The surface in question is one face of ferrous iron transport protein A from the Terrabacteria group, a small protein associated with bacterial ferrous iron uptake. This face combines nonpolar side chains from helices and strands with a polar loop, and positive and negative charges are scattered around it. A binder therefore has greasy ground to cover, with charged groups nearby that need suitable partners. The binder was an antibody Fv, with a heavy-chain variable domain (HC) and a light-chain variable domain (LC). Residues were numbered sequentially along each chain.

Target sequence: MILPIANTERDYVILEVAGTDKLRQYLASLGIIKGKSLRIMSQGKTGTIILVNETRLALNYDIAKLITIA

Starting design, HC and LC variable domains: VH: QVQLQQSGAELVKPGASVKISCKASGVNIDRDTINWVKQRPGKGLEWIGQINLILDKTNYNGKFKGKATLTADKSSSTAYMQLSSLSSEDSAVYFCARQRLVAKLGAMDYWGQGTSVTVSS VL: DIQMTQTTSSLSASLGDRVTISCRASQDIDKYLNWYQQKPDGTVKLLIYYASDLASGVPSRFSGSGSGTDYSLTISNLEQEDIATYFCQQSADLPYTFGGGTKLEIK

Backbone model:
């Protein structure tokens, strides 16, 4: 499922990150890559707040929708 | 150092068009969103729209559809806003502002200096 | 569209004072609220994002709080450089919208 529709206060594993090579490389540098675990802290219409590698990241919706999790 | 440098002031006649540029330096504009904001005395600040270069996506405030057109040139790190069919209501200062795709949820963390547009009859 | 209201349009205080600027949304915005400072020369700078998170390089005398529909910006130990107009902006939904601004003067 895509990140914006997932429940808060749960751990998920990143299955896939869509987008251009540049965007995927940028997200990977922040710890957003296939196989990493994340926790969803907040869901909103314009974005999602996650915890990954003990770091809180705020993702605009346009980015969050590119991330597939399980 | 992050800087957004906007083009200079414009004095134009009703019915004309104007194109405002916003050149980024010290940032990687191709991973970010450029927002455009109108400031009129007494009307406060109005969000016009945004353009995301890496996602090739624009979003407009419905009040500005047909009035404003947002484009960008990744190779020069420059965003553009064209305002068409100008009237006295379009006289304002126009800002461009960067919004990062990650962090600062919808916050505009760097602003251009503003471009004054004056529409005179 | 979400309406943002700053009921105080201007405010006067002394150096070293603590001031609070209020902002109200027409619906719950779940802390998707940002604060900006516009200096008299027109330059604009982000102060606070996500209701309470301090932007990079902003002095700690600035703080934000609130939830739901009611938010505030607090400036402690006012300095001369704090002469500006302060705007709130919601980022919960498009179009983004701003409050009318609160002009701060130091007497």
């Amino acid at each position: 499922m895509i990140l914006p529709i997932a429940n808060t206060e749960r751990d998920y594993v990143i299955l896939e990150v869509a987008g251009t090579d540049k965007l995927r490389q940028y997200l990977a540098s922040l710890g957003i890559i296939k196989g990493k675990s994340l926790r969803i802290m907040s869901q909103g219409k314009t974005g999602t707040i996650i915890l990954v590698n003990e770091t809180r990241l705020a993702l605009n919706y346009d980015i969050a929708k590119l991330i597939t999790i399980a | 150092q992050v800087q957004l440098q906007q083009s200079g002031a414009e004095l134009v006649k009703p019915g004309a068009s104007v194109k405002i540029s916003c050149k980024a330096s010290g940032v990687n504009i191709d991973r970010d969103t450029i927002n455009w904001v109108k400031q009129r005395p007494g009307k406060g600040l109005e969000w016009i729209g945004q353009i995301n270069l890496i996602l090739d996506k624009t979003n407009y405030n419905g009040k500005f559809k047909g009035k404003a057109t947002l484009t960008a040139d990744k190779s020069s790190s420059t965003a553009y806003m064209q305002l068409s069919s100008l009237s006295s209501e379009d006289s304002a200062v126009y800002f461009c502002a960067r919004q990062r795709l990650v962090a600062k949820l919808g916050a505009m963390d760097y602003w251009g200096q503003g471009t004054s547009v004056t529409v005179s009859s | 569209d979400i309406q943002m209201t700053q009921t105080t349009s201007s405010l006067s205080a002394s150096l070293g004072d603590r001031v609070t600027i209020s902002c109200r949304a027409s619906q719950d915005i779940d802390k998707y609220l940002n604060w900006y400072q516009q200096k008299p020369d027109g330059t604009v700078k982000l102060l606070i994002y996500y209701a309470s998170d301090l932007a990079s390089g902003v002095p700690s005398r600035f703080s934000g709080s609130g939830s739901g529909t009611d938010y505030s910006l607090t400036i402690s130990n006012l300095e001369q450089e704090d002469i500006a107009t302060y705007f709130c902006q919601q980022s919960a939904d498009l179009p983004y919208t701003f409050g009318g601004g609160t002009k701060l003067e130091i007497k």

On the target, the nonpolar ground includes Leu30, Leu57, Ala58 and Ile63, with Tyr26 beside it. Lys22, Lys45 and Arg56 supply positive charge, Asp62 supplies negative charge, and Ser42, Thr46 and Asn60 offer polar groups. All structures and effects on binding described here were computed from models, not measured. The starting design was the first baseline, and its modelled placement on the target was too uncertain for any contact to be trusted.

Step 1 was the mutation LC Asp93 to Tyr, in the third LC loop (CDR-L3). It exchanged a negatively charged side chain for a large aromatic one. What Asp93 touched could not be said, because the placement was unsettled. The mutation was predicted to be tolerated, with binding about equal to that of the starting design, which stayed the baseline. The mutant's placement was equally uncertain, so the contacts offered no explanation.

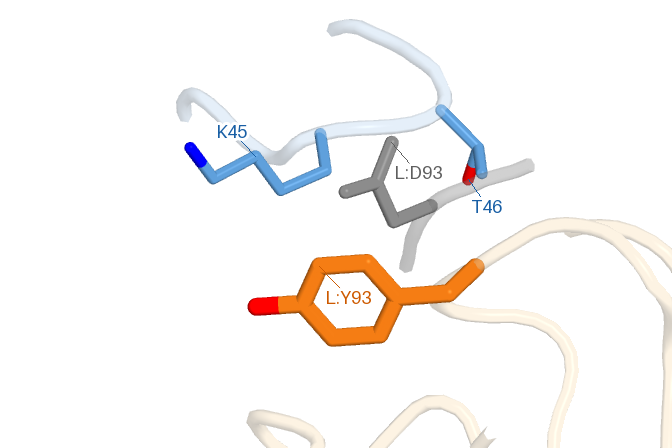
Close-up of LC Asp93 to Tyr near target residues Lys45 and Thr46, with the old side chain in gray, the new one in orange and the target's residues in blue. Each close-up shows one of several predicted models, with close polar atoms joined by dashes; the text goes by what most predictions agree on, which may be fewer bonds.

Step 2 paired two mutations in the third HC loop (CDR-H3): HC Leu101 to Val, which shortened a nonpolar side chain, and HC Val102 to His, which put a polar ring in place of a small nonpolar group. Neither original residue had a reliable contact. The pair made a poorer predicted binder, and the baseline did not change. No trustworthy contacts appeared in the mutant either. A polar ring facing nonpolar ground may have been unfavorable, but the two changes were not separated.

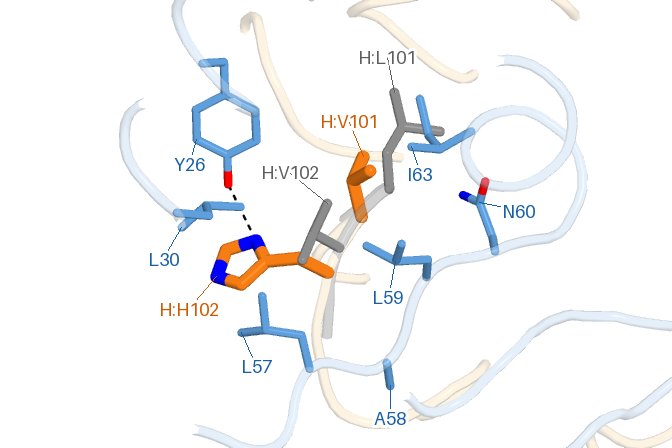
Close-up of HC Leu101 to Val and HC Val102 to His, with target residues including Tyr26, Leu30, Leu57 and Ile63.

Step 3 returned to the same HC position with HC Val102 to Ala, a trim to a single methyl group, and added LC Leu94 to Tyr in CDR-L3. The contacts of Val102 and Leu94 were still unknown. Together the mutations were predicted to be advantageous, and both entered the baseline. Contacts could now be read: HC Ala102 lay lightly against target Tyr26, Leu30, Leu57, Ala58 and Leu59, while LC Tyr94 rested on target Thr46. A small residue may have suited the nonpolar patch and an aromatic one the loop, though the shares of the two were not isolated.

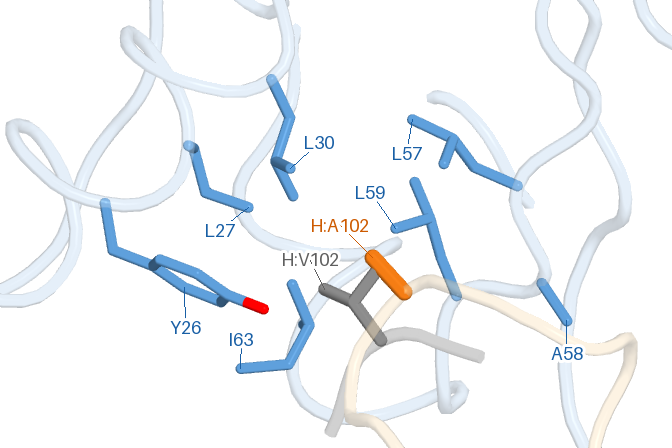
Close-up of HC Val102 to Ala, with target residues including Tyr26, Leu30, Leu57 and Ala58.

Step 4 combined HC Asn52 to Ile, in the second HC loop (CDR-H2), with HC Ala103 to Phe in CDR-H3. Asn52 had no lasting contact with the target, and Ala103 only grazed target Leu57 and Ala58. The double mutant was a better predicted binder and became the baseline. HC Phe103 now lay against target Leu30 and Leu57, HC Ile52 made slight contact with target Asn60 and Asp62, and LC Tyr94 gained a hydrogen bond to target Asn60. The larger nonpolar surface of Phe103 beside two leucines is a plausible contributor, but Ile52 arrived with it.

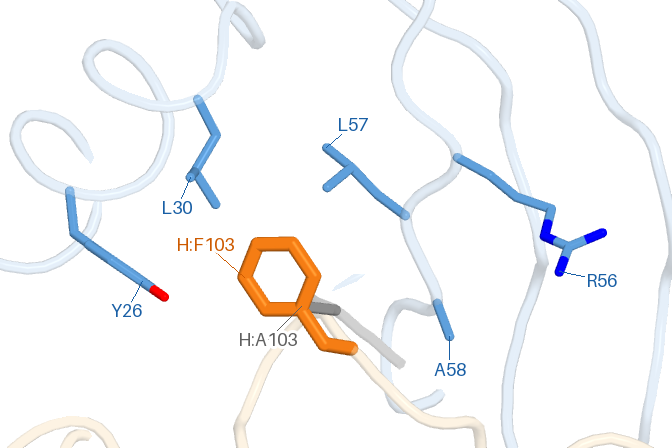
Close-up of HC Ala103 to Phe, with target residues Tyr26, Leu30, Arg56, Leu57 and Ala58.

Step 5 was a single mutation in the first HC loop (CDR-H1), HC Arg31 to Phe. Arg31 had been stacked against target Tyr26, with the positively charged target Lys22 in the same area. The change was predicted to be advantageous, and Phe31 joined the baseline. It kept the contact with target Tyr26 and added one with target Lys22, which HC Asp30 now touched as well. Removing a positive charge from the neighborhood of a lysine, while keeping a flat side chain for the tyrosine, probably helped.

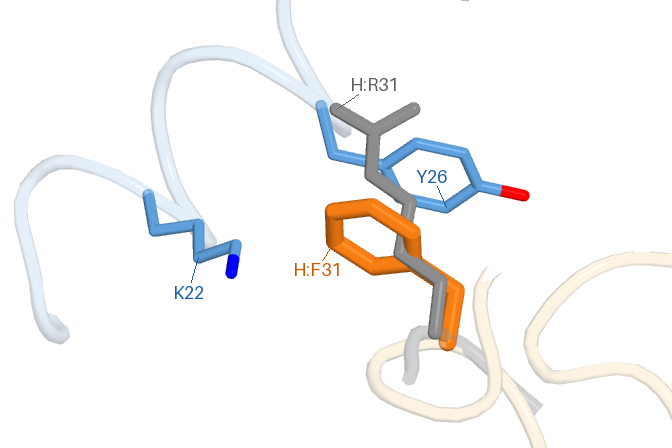
Close-up of HC Arg31 to Phe, with target residues Lys22 and Tyr26.

Step 6 joined HC Asn59 to Ala, in CDR-H2, with LC Tyr32 to His, in the first LC loop (CDR-L1). Asn59 made a light contact with target Asp62. Tyr32 hydrogen-bonded to target Ser42 and lay against target Ile49. The pair was expected to hurt binding, so the baseline kept Asn59 and Tyr32. LC His32 preserved both of the tyrosine's contacts, whereas HC Ala59 had none; HC Ile52 also lost its packing on target Asp62, and HC Lys57 now sat near the like-charged target Lys65. The losses around Asp62 are the likelier cause, although the two mutations were not tested apart.

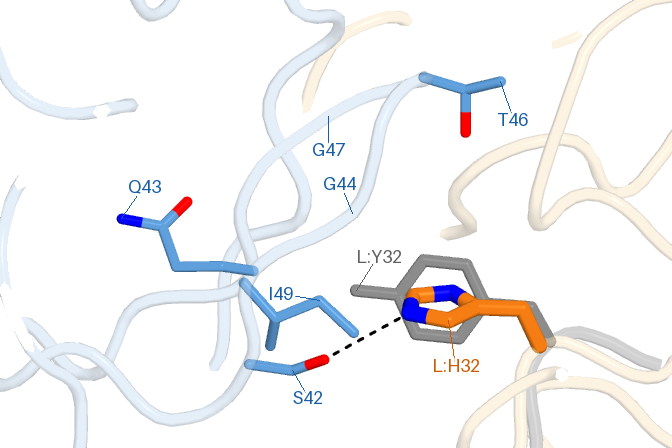
Close-up of LC Tyr32 to His, with target residues including Ser42, Gly44, Thr46 and Ile49.

Step 7 brought together HC Lys104 to Met, in CDR-H3, and LC Asp30 to Asn, in CDR-L1. Each replaced a charged side chain with an uncharged one. Lys104 had no steady contact, while Asp30 hydrogen-bonded to target Ser42. The pair was a better predicted binder, and both changes were carried forward. HC Met104 touched target Ala58 lightly, and LC Asn30 retained the hydrogen bond to Ser42. A nonpolar side chain is a more natural neighbor for an alanine than a lysine is, but the benefit cannot be assigned to either mutation.

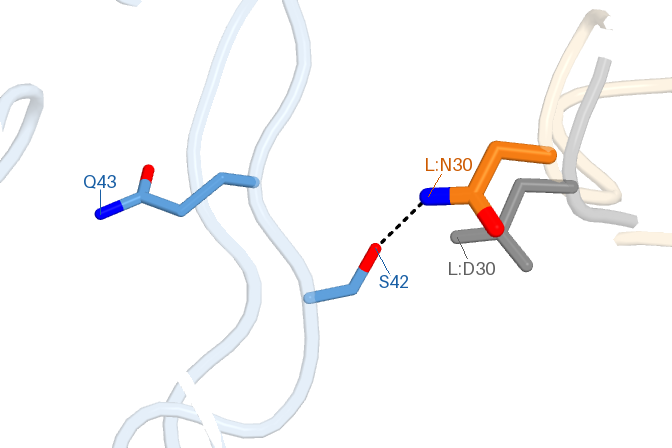
Close-up of LC Asp30 to Asn, with target residues Ser42 and Gln43.

Step 8 was HC Gln99 to Glu, near the start of CDR-H3. It added a negative charge at a position where the glutamine had no steady contact with the target. By itself, this mutation was predicted to be advantageous, and Glu99 entered the baseline. Glu99 did not touch the target either. Elsewhere, however, the backbone of HC Leu101 formed a hydrogen bond to target Tyr26, and HC Leu105 settled on target Thr46. Any effect was presumably indirect, and the contacts do not show how it arose.

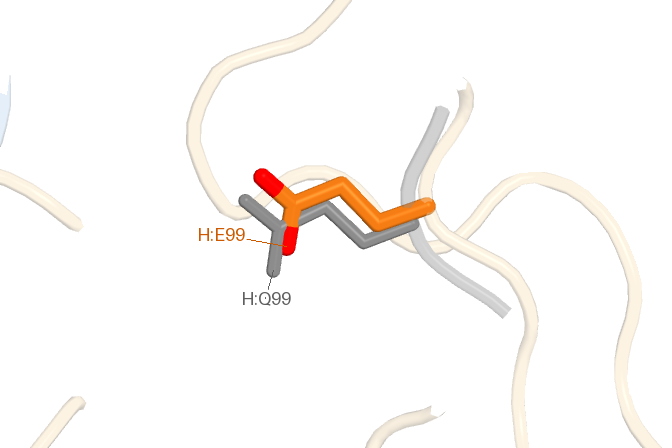
Close-up of HC Gln99 to Glu, where no target residue is close enough to be drawn.

Step 9 coupled HC Leu105 to Tyr, in CDR-H3, with LC Ala92 to Lys, in CDR-L3. Leu105 packed against target Thr46, Gly47 and Asn60, and Ala92 lightly touched target Lys45 and Thr46. The double mutant was predicted to be strongly damaging, and the baseline stayed as it was. Yet contacts were not lacking. HC Tyr105 had moved onto target Ile49, Arg56 and Ala58, with a hydrogen bond to Arg56; LC Lys92 packed on target Gly44, and its backbone hydrogen-bonded with Lys45 and Thr46. The backbone bond from HC Leu101 to Tyr26 was lost. A second lysine beside target Lys45 may have brought charge repulsion, but the contacts alone do not explain so large a drop.

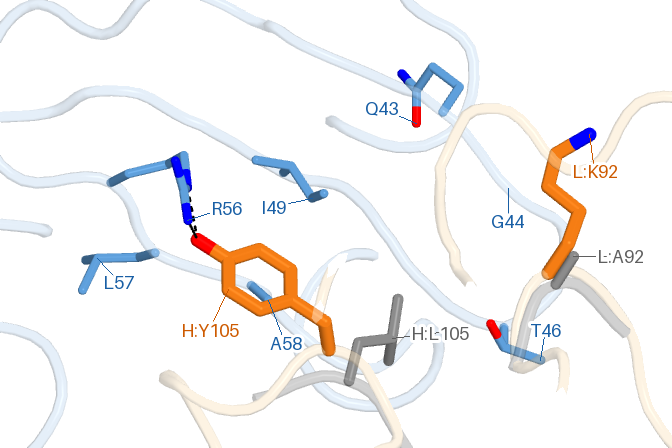
Close-up of HC Leu105 to Tyr and LC Ala92 to Lys, with target residues including Gly44, Thr46, Ile49 and Arg56.

Step 10 was HC Phe103 to Tyr, which added a hydroxyl group to the aromatic ring resting on target Leu30 and Leu57. It was predicted to be tolerated, with no meaningful gain or loss, and Phe103 stayed in the baseline. Tyr103 packed on the same two leucines. The shared aromatic ring probably mattered more here than the hydroxyl.

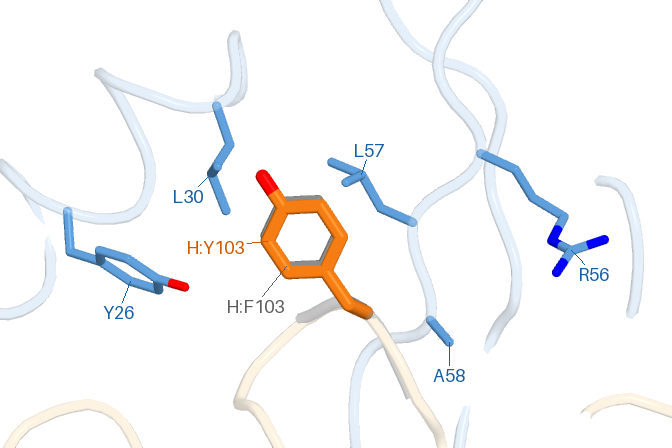
Close-up of HC Phe103 to Tyr, with target residues including Tyr26, Leu30, Leu57 and Ala58.

Step 11 combined HC Asp30 to Gln, in CDR-H1, with LC Tyr50 to Trp, in the second LC loop (CDR-L2). Asp30 packed on target Lys22 and formed a salt bridge with it, while Tyr50 lay against target Ile49 and Arg56. Predicted binding was essentially level, and the baseline was not altered. HC Gln30 replaced the salt bridge with a hydrogen bond to Lys22, and LC Trp50 kept both of the tyrosine's contacts. Similar roles filled by similar side chains may account for the even result.

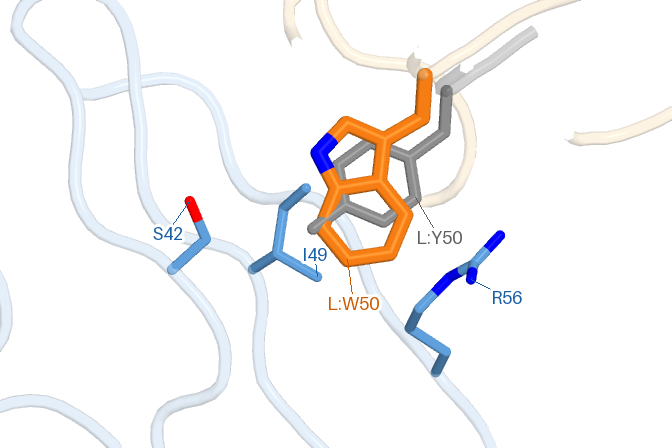
Close-up of LC Tyr50 to Trp, with target residues Ser42, Ile49 and Arg56.

Step 12 changed the same HC position again, HC Asp30 to Tyr, alongside HC Leu55 to Gly in CDR-H2. Asp30 held its salt bridge with target Lys22, and Leu55 packed on target Asp62 and Ile63. The pair made a poorer predicted binder, leaving the baseline in place. HC Tyr30 still packed on Lys22 but without the salt bridge, and HC Gly55 touched nothing. HC Ile54 also lost Lys22, and HC Phe103 lost Leu30, despite a few new contacts elsewhere. Glycine has no side chain to cover Ile63, a likely part of the cost, though Tyr30 may have added to it.

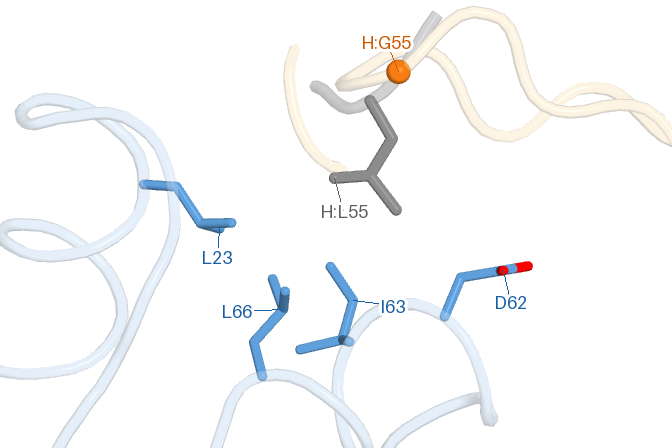
Close-up of HC Leu55 to Gly, with target residues Leu23, Asp62, Ile63 and Leu66.

Step 13 put isoleucine at two HC positions: HC Thr33 to Ile, in CDR-H1, and HC Leu53 to Ile, in CDR-H2. Neither original side chain had a steady contact with the target. The pair was predicted to be advantageous, and both isoleucines entered the baseline. HC Ile33 now packed on target Asn60, while HC Ile53 remained out of contact. LC Tyr96 gained packing on target Thr46, and the backbone bond from HC Leu101 to Tyr26 disappeared. The larger nonpolar side chain at position 33 may have contributed, but the mutations were not separated.

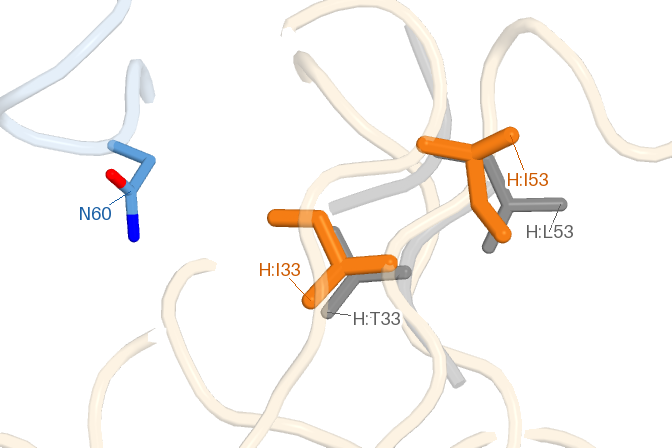
Close-up of HC Thr33 to Ile and HC Leu53 to Ile, with target residue Asn60.

Step 14 converted two phenylalanines to tyrosine, HC Phe31 to Tyr and HC Phe103 to Tyr. Phe31 packed on target Lys22 and Tyr26; Phe103 packed on target Leu30 and Leu57 and shared a backbone hydrogen bond with target Ala58. The pair was predicted to be neutral, and the baseline kept both phenylalanines. The two tyrosines repeated the packing, although the backbone bond to Ala58 was no longer seen. Retained aromatic contact probably explains the small effect.

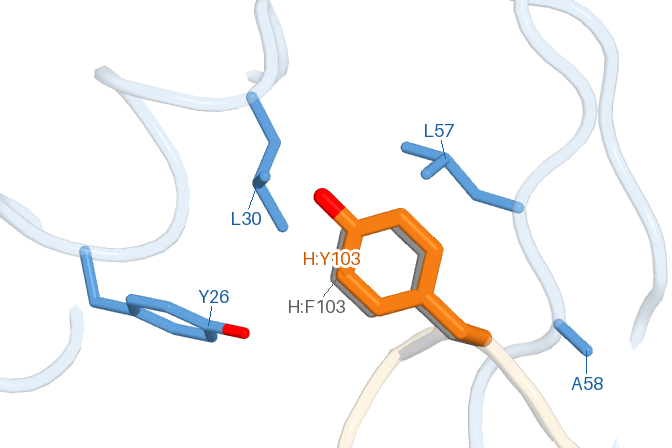
Close-up of HC Phe103 to Tyr, with target residues Tyr26, Leu30, Leu57 and Ala58.

Step 15 made HC Phe31 to Tyr alone, at the position resting on target Lys22 and Tyr26. Once more the mutation was predicted to be tolerated, with binding about the same, and the baseline was retained. Tyr31 touched the same two residues, consistent with either aromatic ring serving there.

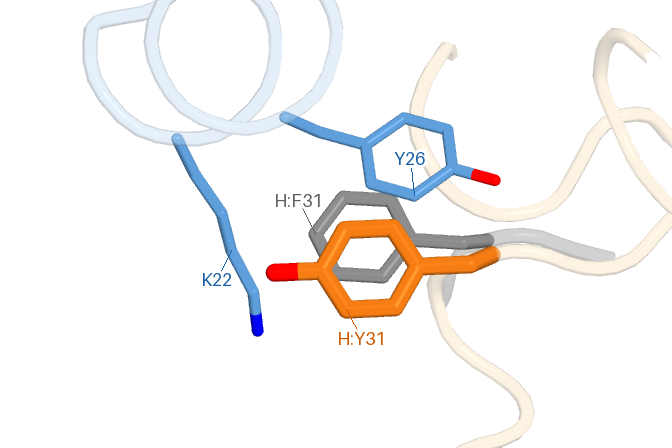
Close-up of HC Phe31 to Tyr, with target residues Lys22 and Tyr26.

The best design overall was therefore the baseline set at step 13, predicted to bind far better than the starting design and modelled with a confident interface.

Best design, HC and LC variable domains: VH: QVQLQQSGAELVKPGASVKISCKASGVNIDFDIINWVKQRPGKGLEWIGQIIIILDKTNYNGKFKGKATLTADKSSSTAYMQLSSLSSEDSAVYFCARERLAFMLGAMDYWGQGTSVTVSS VL: DIQMTQTTSSLSASLGDRVTISCRASQDINKYLNWYQQKPDGTVKLLIYYASDLASGVPSRFSGSGSGTDYSLTISNLEQEDIATYFCQQSADYPYTFGGGTKLEIK

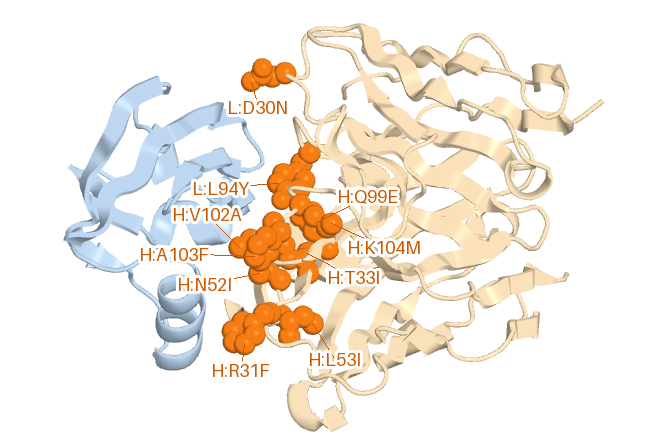
The whole complex of the best design, with the target in pale blue, the binder in pale orange and the side chains that differ from the start as orange spheres.

For this target, the predictions favor an HC that covers the nonpolar ground and an LC that grips the polar loop and strands. An aromatic residue suits HC 31, against Lys22 and Tyr26, and HC 103, against Leu30 and Leu57; Phe and Tyr scarcely differed at either. Leu101 and Leu55 add nonpolar contact around Ile63, and losses at both positions came with poorer predictions, though always alongside a second mutation. Small Ala102 sits in a winning pair, while His102 sat in a losing one.

Charge should be matched. HC Asp30 pairs with Lys22, though Gln appeared acceptable; HC Lys57 pairs with Asp62, where HC Asn59 also hydrogen-bonds. LC Asp53 pairs with Arg56, and LC Asp93 with Lys45, although Tyr at LC 93 was neutral in the unsettled starting model. On the LC, Tyr32 and Asn30 hydrogen-bond to Ser42, Tyr94 serves Thr46 and Asn60, and an aromatic residue at position 50 covers Ile49 and Arg56.

The predictions advise against adding positive charge near Lys22 or Lys45, stripping side chains facing Asp62 and Ile63, and replacing Leu105 with Tyr together with Lys at LC 92. The last warning applies to the pair, since neither change was tested alone.